The target is a SnoaL-like domain-containing protein.

Target sequence: MTGDERTADVEPALRSYGVSVESIDGDDPLDLTYMTAFPGREIHRGEIGRALNALIDRAEADEWDPVRVEGTVVRSPGDVLGTWHAEAEWFEELIRYEISETEFSSRVLETVTHEADAGADPGDSPDDATAGETEPEGDR

Starting minibinder sequence: SRRLQRKLEETLENIEYDLSIVFKDSPRYDEIMREYREFKRAMLRREFRSSREIFEVFAEFFLRMREKYGSRKFFSAMFFIFPLR

Co-folded model of the target and the binder:
């Protein structure tokens, strides 16, 4: 009886906090996709906060074991606005009063990445087929 | 300070909307929203010297609201006020 964990049963709590869940995949990490009520250029902070609030409430009631949560925010199906995440350790530290709610929220907000910026990674140089052509500069 | 005032106004509006979602089904919805709007008016009449001062006033207010209404649902407001700290 007690061997059944309900980590994937967080969807009703998320919906009760006003998060429009599109899908939840897996249970470690928890892969949450939701549709924003604010389809602008930036991820709405309030929706992040409400999603995390729902999860923290369940963890404090011993109804959810914290895991890494990966949030994907869509404006509509197939139209990704961006992503955020929270580490399992951050939930655990918050629950144990090792970090404040302010520190927890700061960490999550630092992970926010908008889709418009994803293809412009300056560290990604796709034309480095160096294996065959240059090389190296063999200035050695 | 004029940029600080605009930031305060935006934060107050964002929080008001957030609370209207979070407490939409609460039997105390009207009481909560009226109390927040009174706080919002008081904040707009006050002049602040720093965003840290604004953060501290918000944090104190939401602590009192959490105690008064017995609800952790005010936690999500931290996502709006943290950038002020």
């Amino acid at each position: 009886m007690t061997g059944d964990e309900r980590t994937a049963d967080v969807e009703p709590a998320l919906r009760s906090y006003g998060v429009s869940v599109e899908s939840i995949d897996g249970d470690d990490p928890l892969d949450l996709t939701y549709m924003t009520a604010f389809p602008g250029r930036e991820i709405h902070r309030g929706e992040i906060g409400r999603a995390l609030n729902a999860l923290i409430d369940r963890a404090e009631a011993d109804e959810w074991d914290p895991v890494r949560v990966e949030g994907t925010v869509v404006r509509s199906p197939g139209d990704v606005l961006g992503t955020w995440h929270a580490e399992a350790e951050w939930f655990e530290e918050l629950i144990r009063y090792e970090i404040s709610e302010t520190e927890f929220s700061s960490r999550v907000l630092e992970t926010v990445t908008h889709e418009a910026d994803a293809g412009a990674d300056p560290g990604d140089s796709p034309d480095d087929a160096t294996a065959g052509e240059t090389e190296p500069e063999g200035d050695r | 300070s004029r940029r600080l005032q605009r930031k305060l106004e935006e934060t107050l509006e964002n929080i008001e909307y957030d609370l209207s979602i979070v407490f939409k089904d609460s039997p105390r919805y009207d009481e909560i929203m009226r109390e927040y709007r009174e706080f919002k008016r008081a904040m707009l009449r006050r002049e602040f010297r720093s965003s840290r001062e604004i953060f501290e006033v918000f944090a104190e207010f939401f602590l009192r609201m959490r105690e008064k209404y017995g609800s952790r649902k005010f936690f999500s407001a931290m996502f709006f006020i943290f950038p002020l700290r």

All structures and binding outcomes here are predictions from a modelled interface, not measurements.

## Candidate 1: S76V

Is the S76V variant predicted to bind more strongly or more weakly than the starting design? More strongly, and it becomes the running best. On binder helix 4, serine lies against target G49 and R50, while valine meets R50 and N53. Its extra nonpolar surface may seat the helix better, and binder I21, K24 and K73 gain contacts around target S16 and Y17.

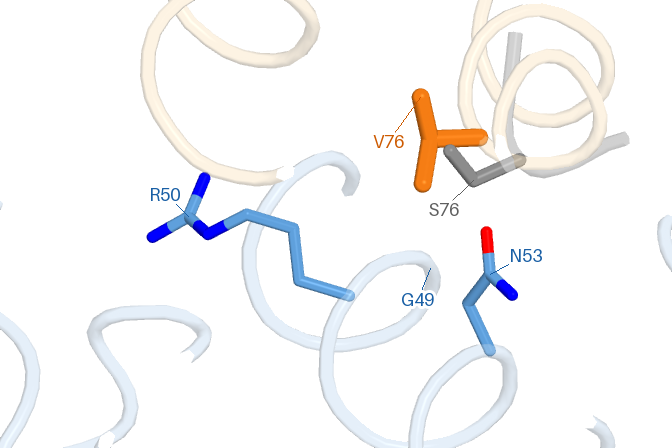
S76V beside target G49, R50 and N53, with the old side chain gray, the new one orange and target residues blue. Only one of the repeated predictions is pictured each time, with dashes for its possible hydrogen bonds; the text follows the consensus of the predictions, so the two can differ.

## Candidate 2: F82V

Does F82V enhance predicted binding? Yes, greatly, and the edit is carried forward. Valine keeps this helix 4 position against target T102 and S106 and adds L109, while binder P83 now reaches target R45 and L109. The smaller side chain probably lets the helix end settle closer.

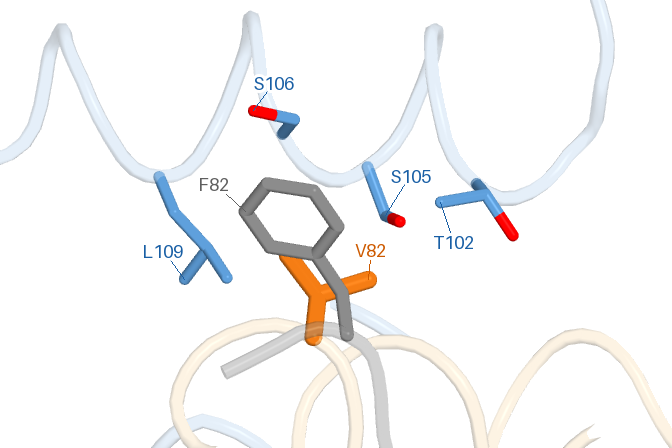
F82V beside target T102, S105, S106 and L109.

## Candidate 3: I21R

If we make I21R, do we lose predicted affinity? Yes, it falls sharply. On helix 1, isoleucine rests against target Y17 and R50, but arginine keeps only R50. Giving up nonpolar contact and bringing two positive charges together may both hurt.

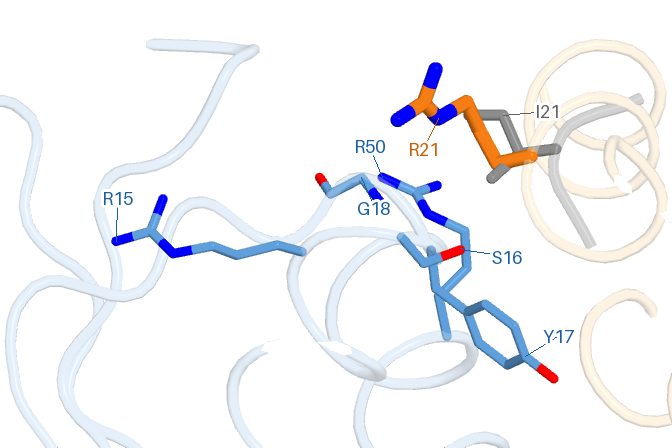
I21R with nearby target residues, including Y17 and R50.

## Candidate 4: F55L

Were the binder to carry F55L, how would it fare? It is expected to bind worse than the running best. On helix 3, F55 only grazes target T102, and leucine makes no lasting contact. Binder R72 gains target I56, but binder K24 loses a hydrogen bond to target S16, so the effect may be indirect.

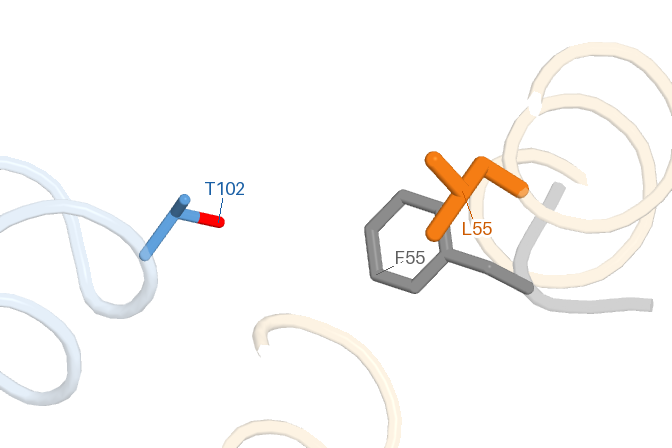
F55L beside target T102.

## Candidate 5: S50Y

Up, down or flat: predicted binding after S50Y? Flat, so serine stays. This binder loop residue has no stable partner on the target. Tyrosine reaches target P136, in a probably flexible tail where a contact may be worth little.

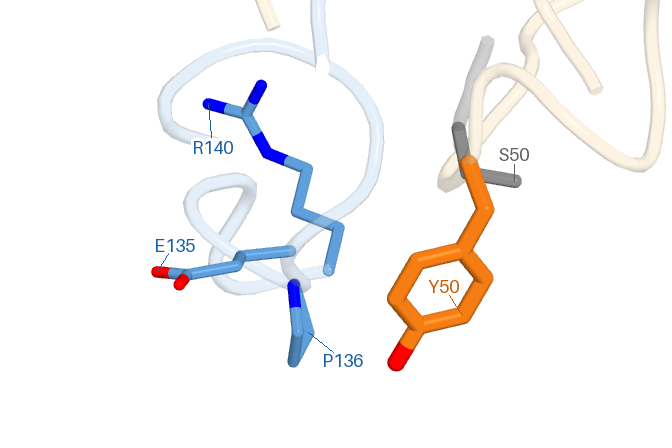
S50Y beside target E135, P136 and R140.

## Candidate 6: K73Y

Which better describes the K73Y variant, stronger or weaker than the running best? Much weaker, by prediction. The helix 4 lysine forms a hydrogen bond to target Y17 and a salt bridge with D57, whereas uncharged tyrosine makes only a backbone hydrogen bond to N53. Binder K24 and F79 also lose contacts, suggesting that the lysine anchors a wider area.

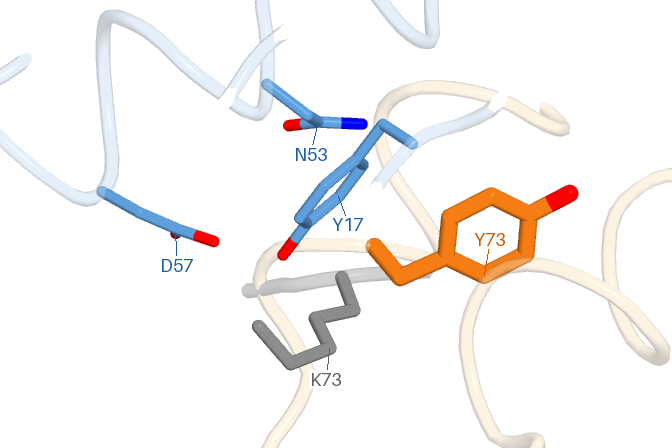
K73Y beside target Y17, N53 and D57.

## Candidate 7: F75H

Is modelled binding enhanced by F75H? No, it is greatly diminished. From helix 4, phenylalanine nestles among target L52, N53, I56, E101 and F104. Histidine hydrogen-bonds to N53 and still touches E101, but loses the hydrophobic partners. It is probably too polar for this patch. Binder R72 also loses its salt bridge to target E101.

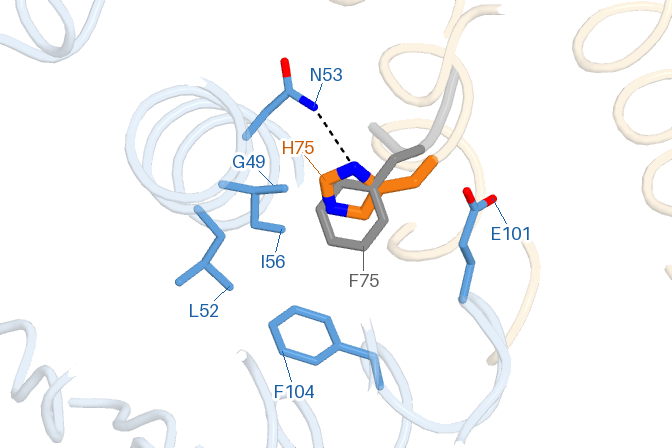
F75H among target residues including L52, N53, I56, E101 and F104.

## Candidate 8: F55V and V82A

Do F55V and V82A together cost predicted affinity? Yes, a great deal. Valine 55 loses the faint touch on target T102. Alanine 82 gives up target L109 and only brushes T102, S105 and S106, and binder F79 no longer rests on target R45. Alanine may be too small, but either edit could be responsible.

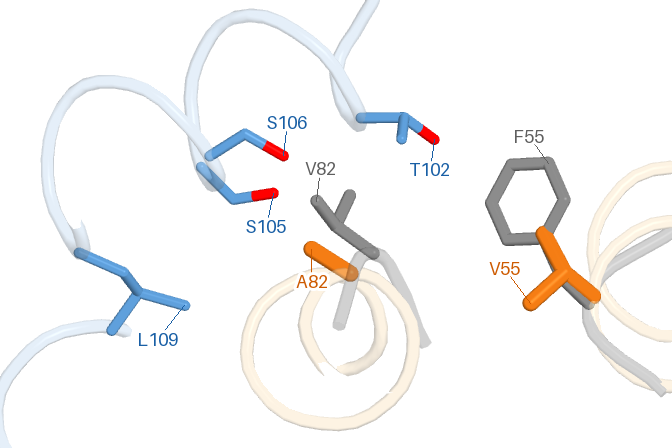
V82A and F55V with target T102, S105, S106 and L109.

## Candidate 9: V22F and R66V

How would a binder carrying V22F and R66V fare against the running best? It is predicted to do far worse. V22 on helix 1 lies against target Y17 and R50, and R66 on helix 3 forms a salt bridge with target E101. The edited binder cannot be placed reliably, so crowding by phenylalanine and loss of the charge pair are only possible explanations.

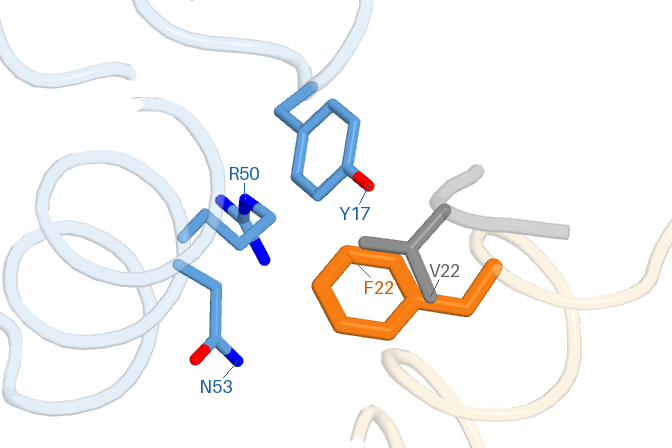
V22F with target Y17, R50 and N53.

## Candidate 10: Y17D

Is computed binding up, down or flat after Y17D in the binder? Flat, and the edit is not kept. This helix 1 tyrosine only skims target R50 in the running best, and aspartate has no steady partner, so there seems little to lose.

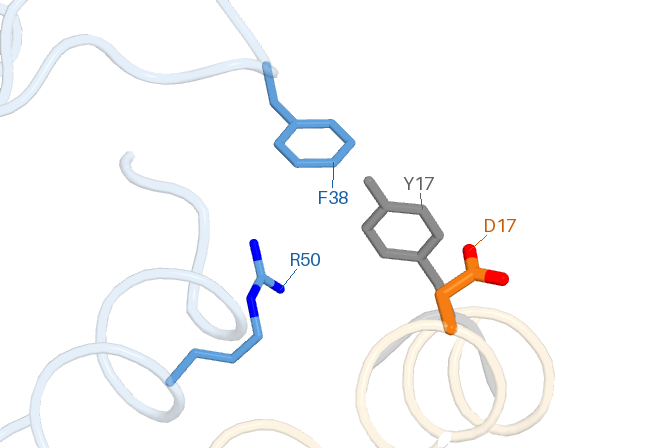
Binder Y17D with target F38 and R50.

## Candidate 11: R72K and F80T

With R72K and F80T, is the binder stronger or weaker? It is predicted to be much weaker. Both edits sit on helix 4. Lysine keeps arginine's salt bridge to target E60 but trades the one to E101 for a hydrogen bond to Y97. F80 covers target R45 and G46, whereas the smaller threonine scarcely reaches G46. Binder P83 also loses target L109. Neither edit is tested alone, so their effects cannot be separated.

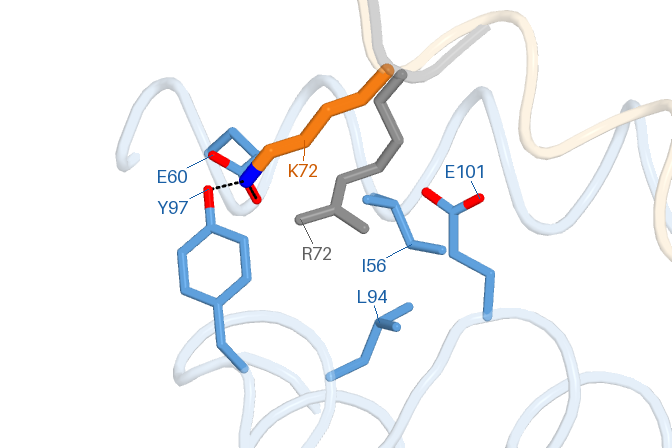
R72K beside target I56, E60, L94, Y97 and E101.

## Candidate 12: F55N

Does F55N enhance predicted binding? No, it diminishes it. Asparagine loses the light contact with target T102. Binder M78 gains a backbone hydrogen bond to target S105, while binder P83 leaves target L109. A small polar side chain may support the binder's helices less well than phenylalanine.

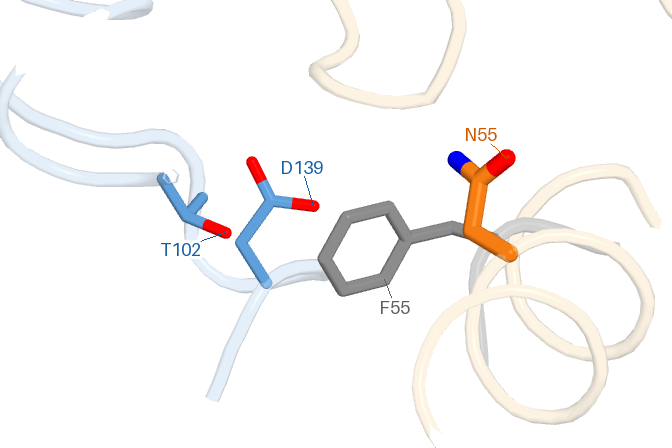
F55N with target T102 and D139.

## Candidate 13: F55T

If we make F55T, does modelled affinity fall? Yes, steeply. The contacts change as they do with asparagine, so they do not explain the larger drop. Every replacement tried here is smaller than phenylalanine and fares worse, which suggests that the ring braces the binder's own fold. Threonine's poor fit to helices may add to the cost.

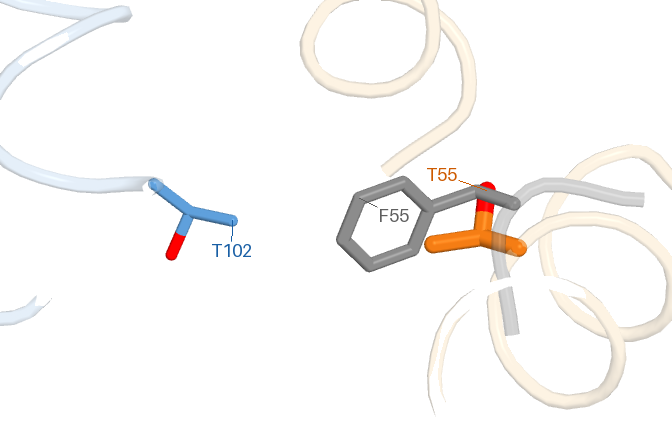
F55T beside target T102.

## Candidate 14: K24H

Were the binder to carry K24H, how would it compare? It is predicted to be on par with the running best, which stays unchanged. The loop lysine hydrogen-bonds to target S16, including its backbone, while histidine hardly meets it. Such bonds may add little if water competes for them.

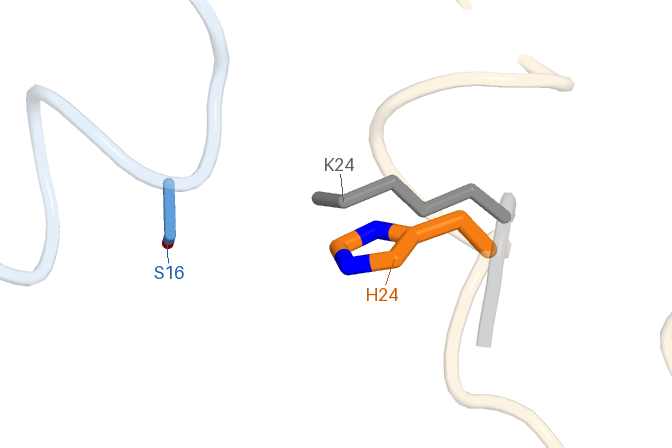
K24H beside target S16.

## Candidate 15: R66V

Up, down or flat: expected binding after R66V alone? Down. Arginine lies against target E101 and pairs with its charge, and the short, neutral valine does neither. The drop is smaller than with V22F included, suggesting that V22F does harm of its own in that pair.

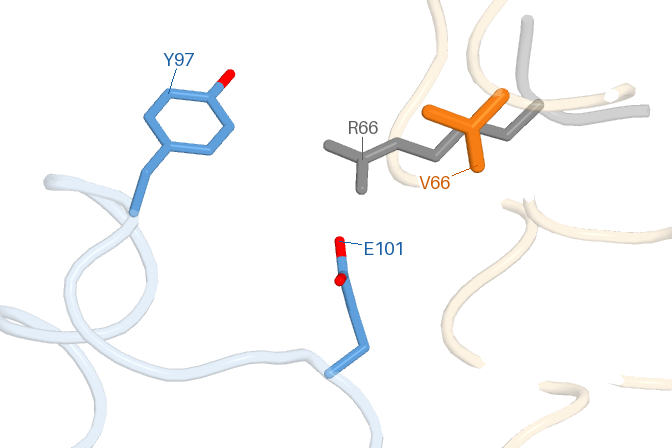
R66V beside target Y97 and E101.

## Candidate 16: F75L and F80H

Which better describes the variant with F75L and F80H, a stronger binder or a weaker one? A stronger one, by prediction, and both edits are kept. Leucine 75 holds target E101 and F104 but lets go of L52, N53 and I56. Histidine 80 keeps target R45 but not G46. Binder F79 gains target F104, and binder R72 loses its salt bridge to target E101.

Those last two shifts also accompany F75H, so the contacts do not readily explain the gain. Leucine may suit the patch by staying nonpolar, but neither edit can be credited alone.

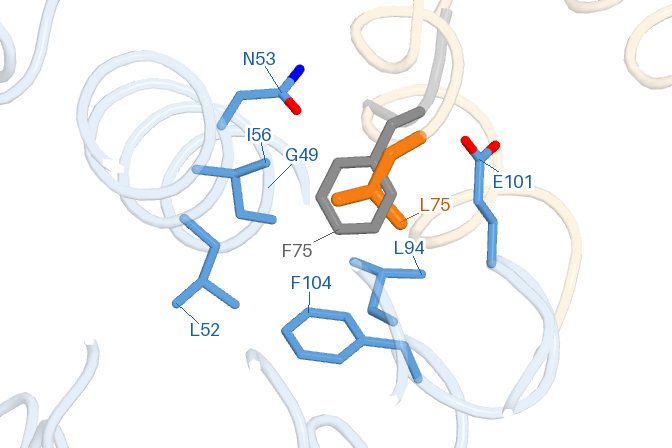
F75L among target residues including L52, N53, I56, E101 and F104.

## The best design

Candidate 16 ranks highest overall. It carries S76V, F82V, F75L and F80H, and is predicted to bind far better than the start.

Final sequence: SRRLQRKLEETLENIEYDLSIVFKDSPRYDEIMREYREFKRAMLRREFRSSREIFEVFAEFFLRMREKYGSRKFLVAMFHIVPLR

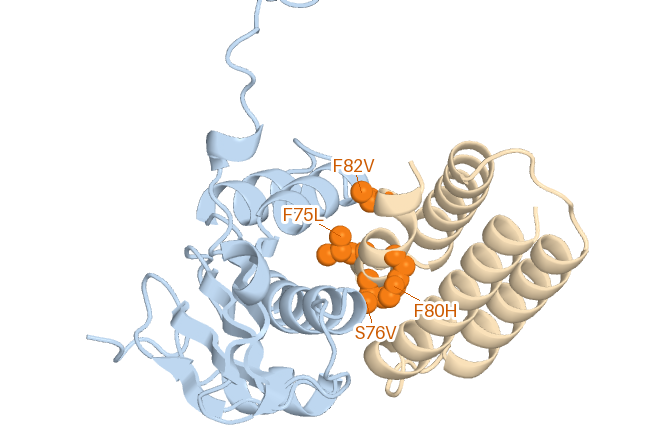
The final complex, with the target pale blue, the binder pale orange and side chains that differ from the start as orange spheres.

## What does this target want from a binder?

The predictions favor a largely nonpolar face on binder helix 4. At its centre F79, never edited, sits among target I48, L52, F104, V108 and L109. Around it they favor valine at 76 and 82 and a hydrophobic residue at 75, with leucine there doing best when paired with histidine at 80.

Charge pairs flank this face: binder K73 with target D57, and binder R66 with target E101. Binder R72 and D18 pair with target E60 and R50 respectively, though neither is tested alone. The predictions also favor isoleucine at binder position 21, probably valine at 22, and phenylalanine at 55 despite its minimal target contact.

They disfavor arginine at 21, histidine at 75, a bulky ring at 82, smaller residues at 55, and removing the positive charge at 66 or 73. Binder positions 17, 24 and 50 tolerate the edits tried, with no predicted gain.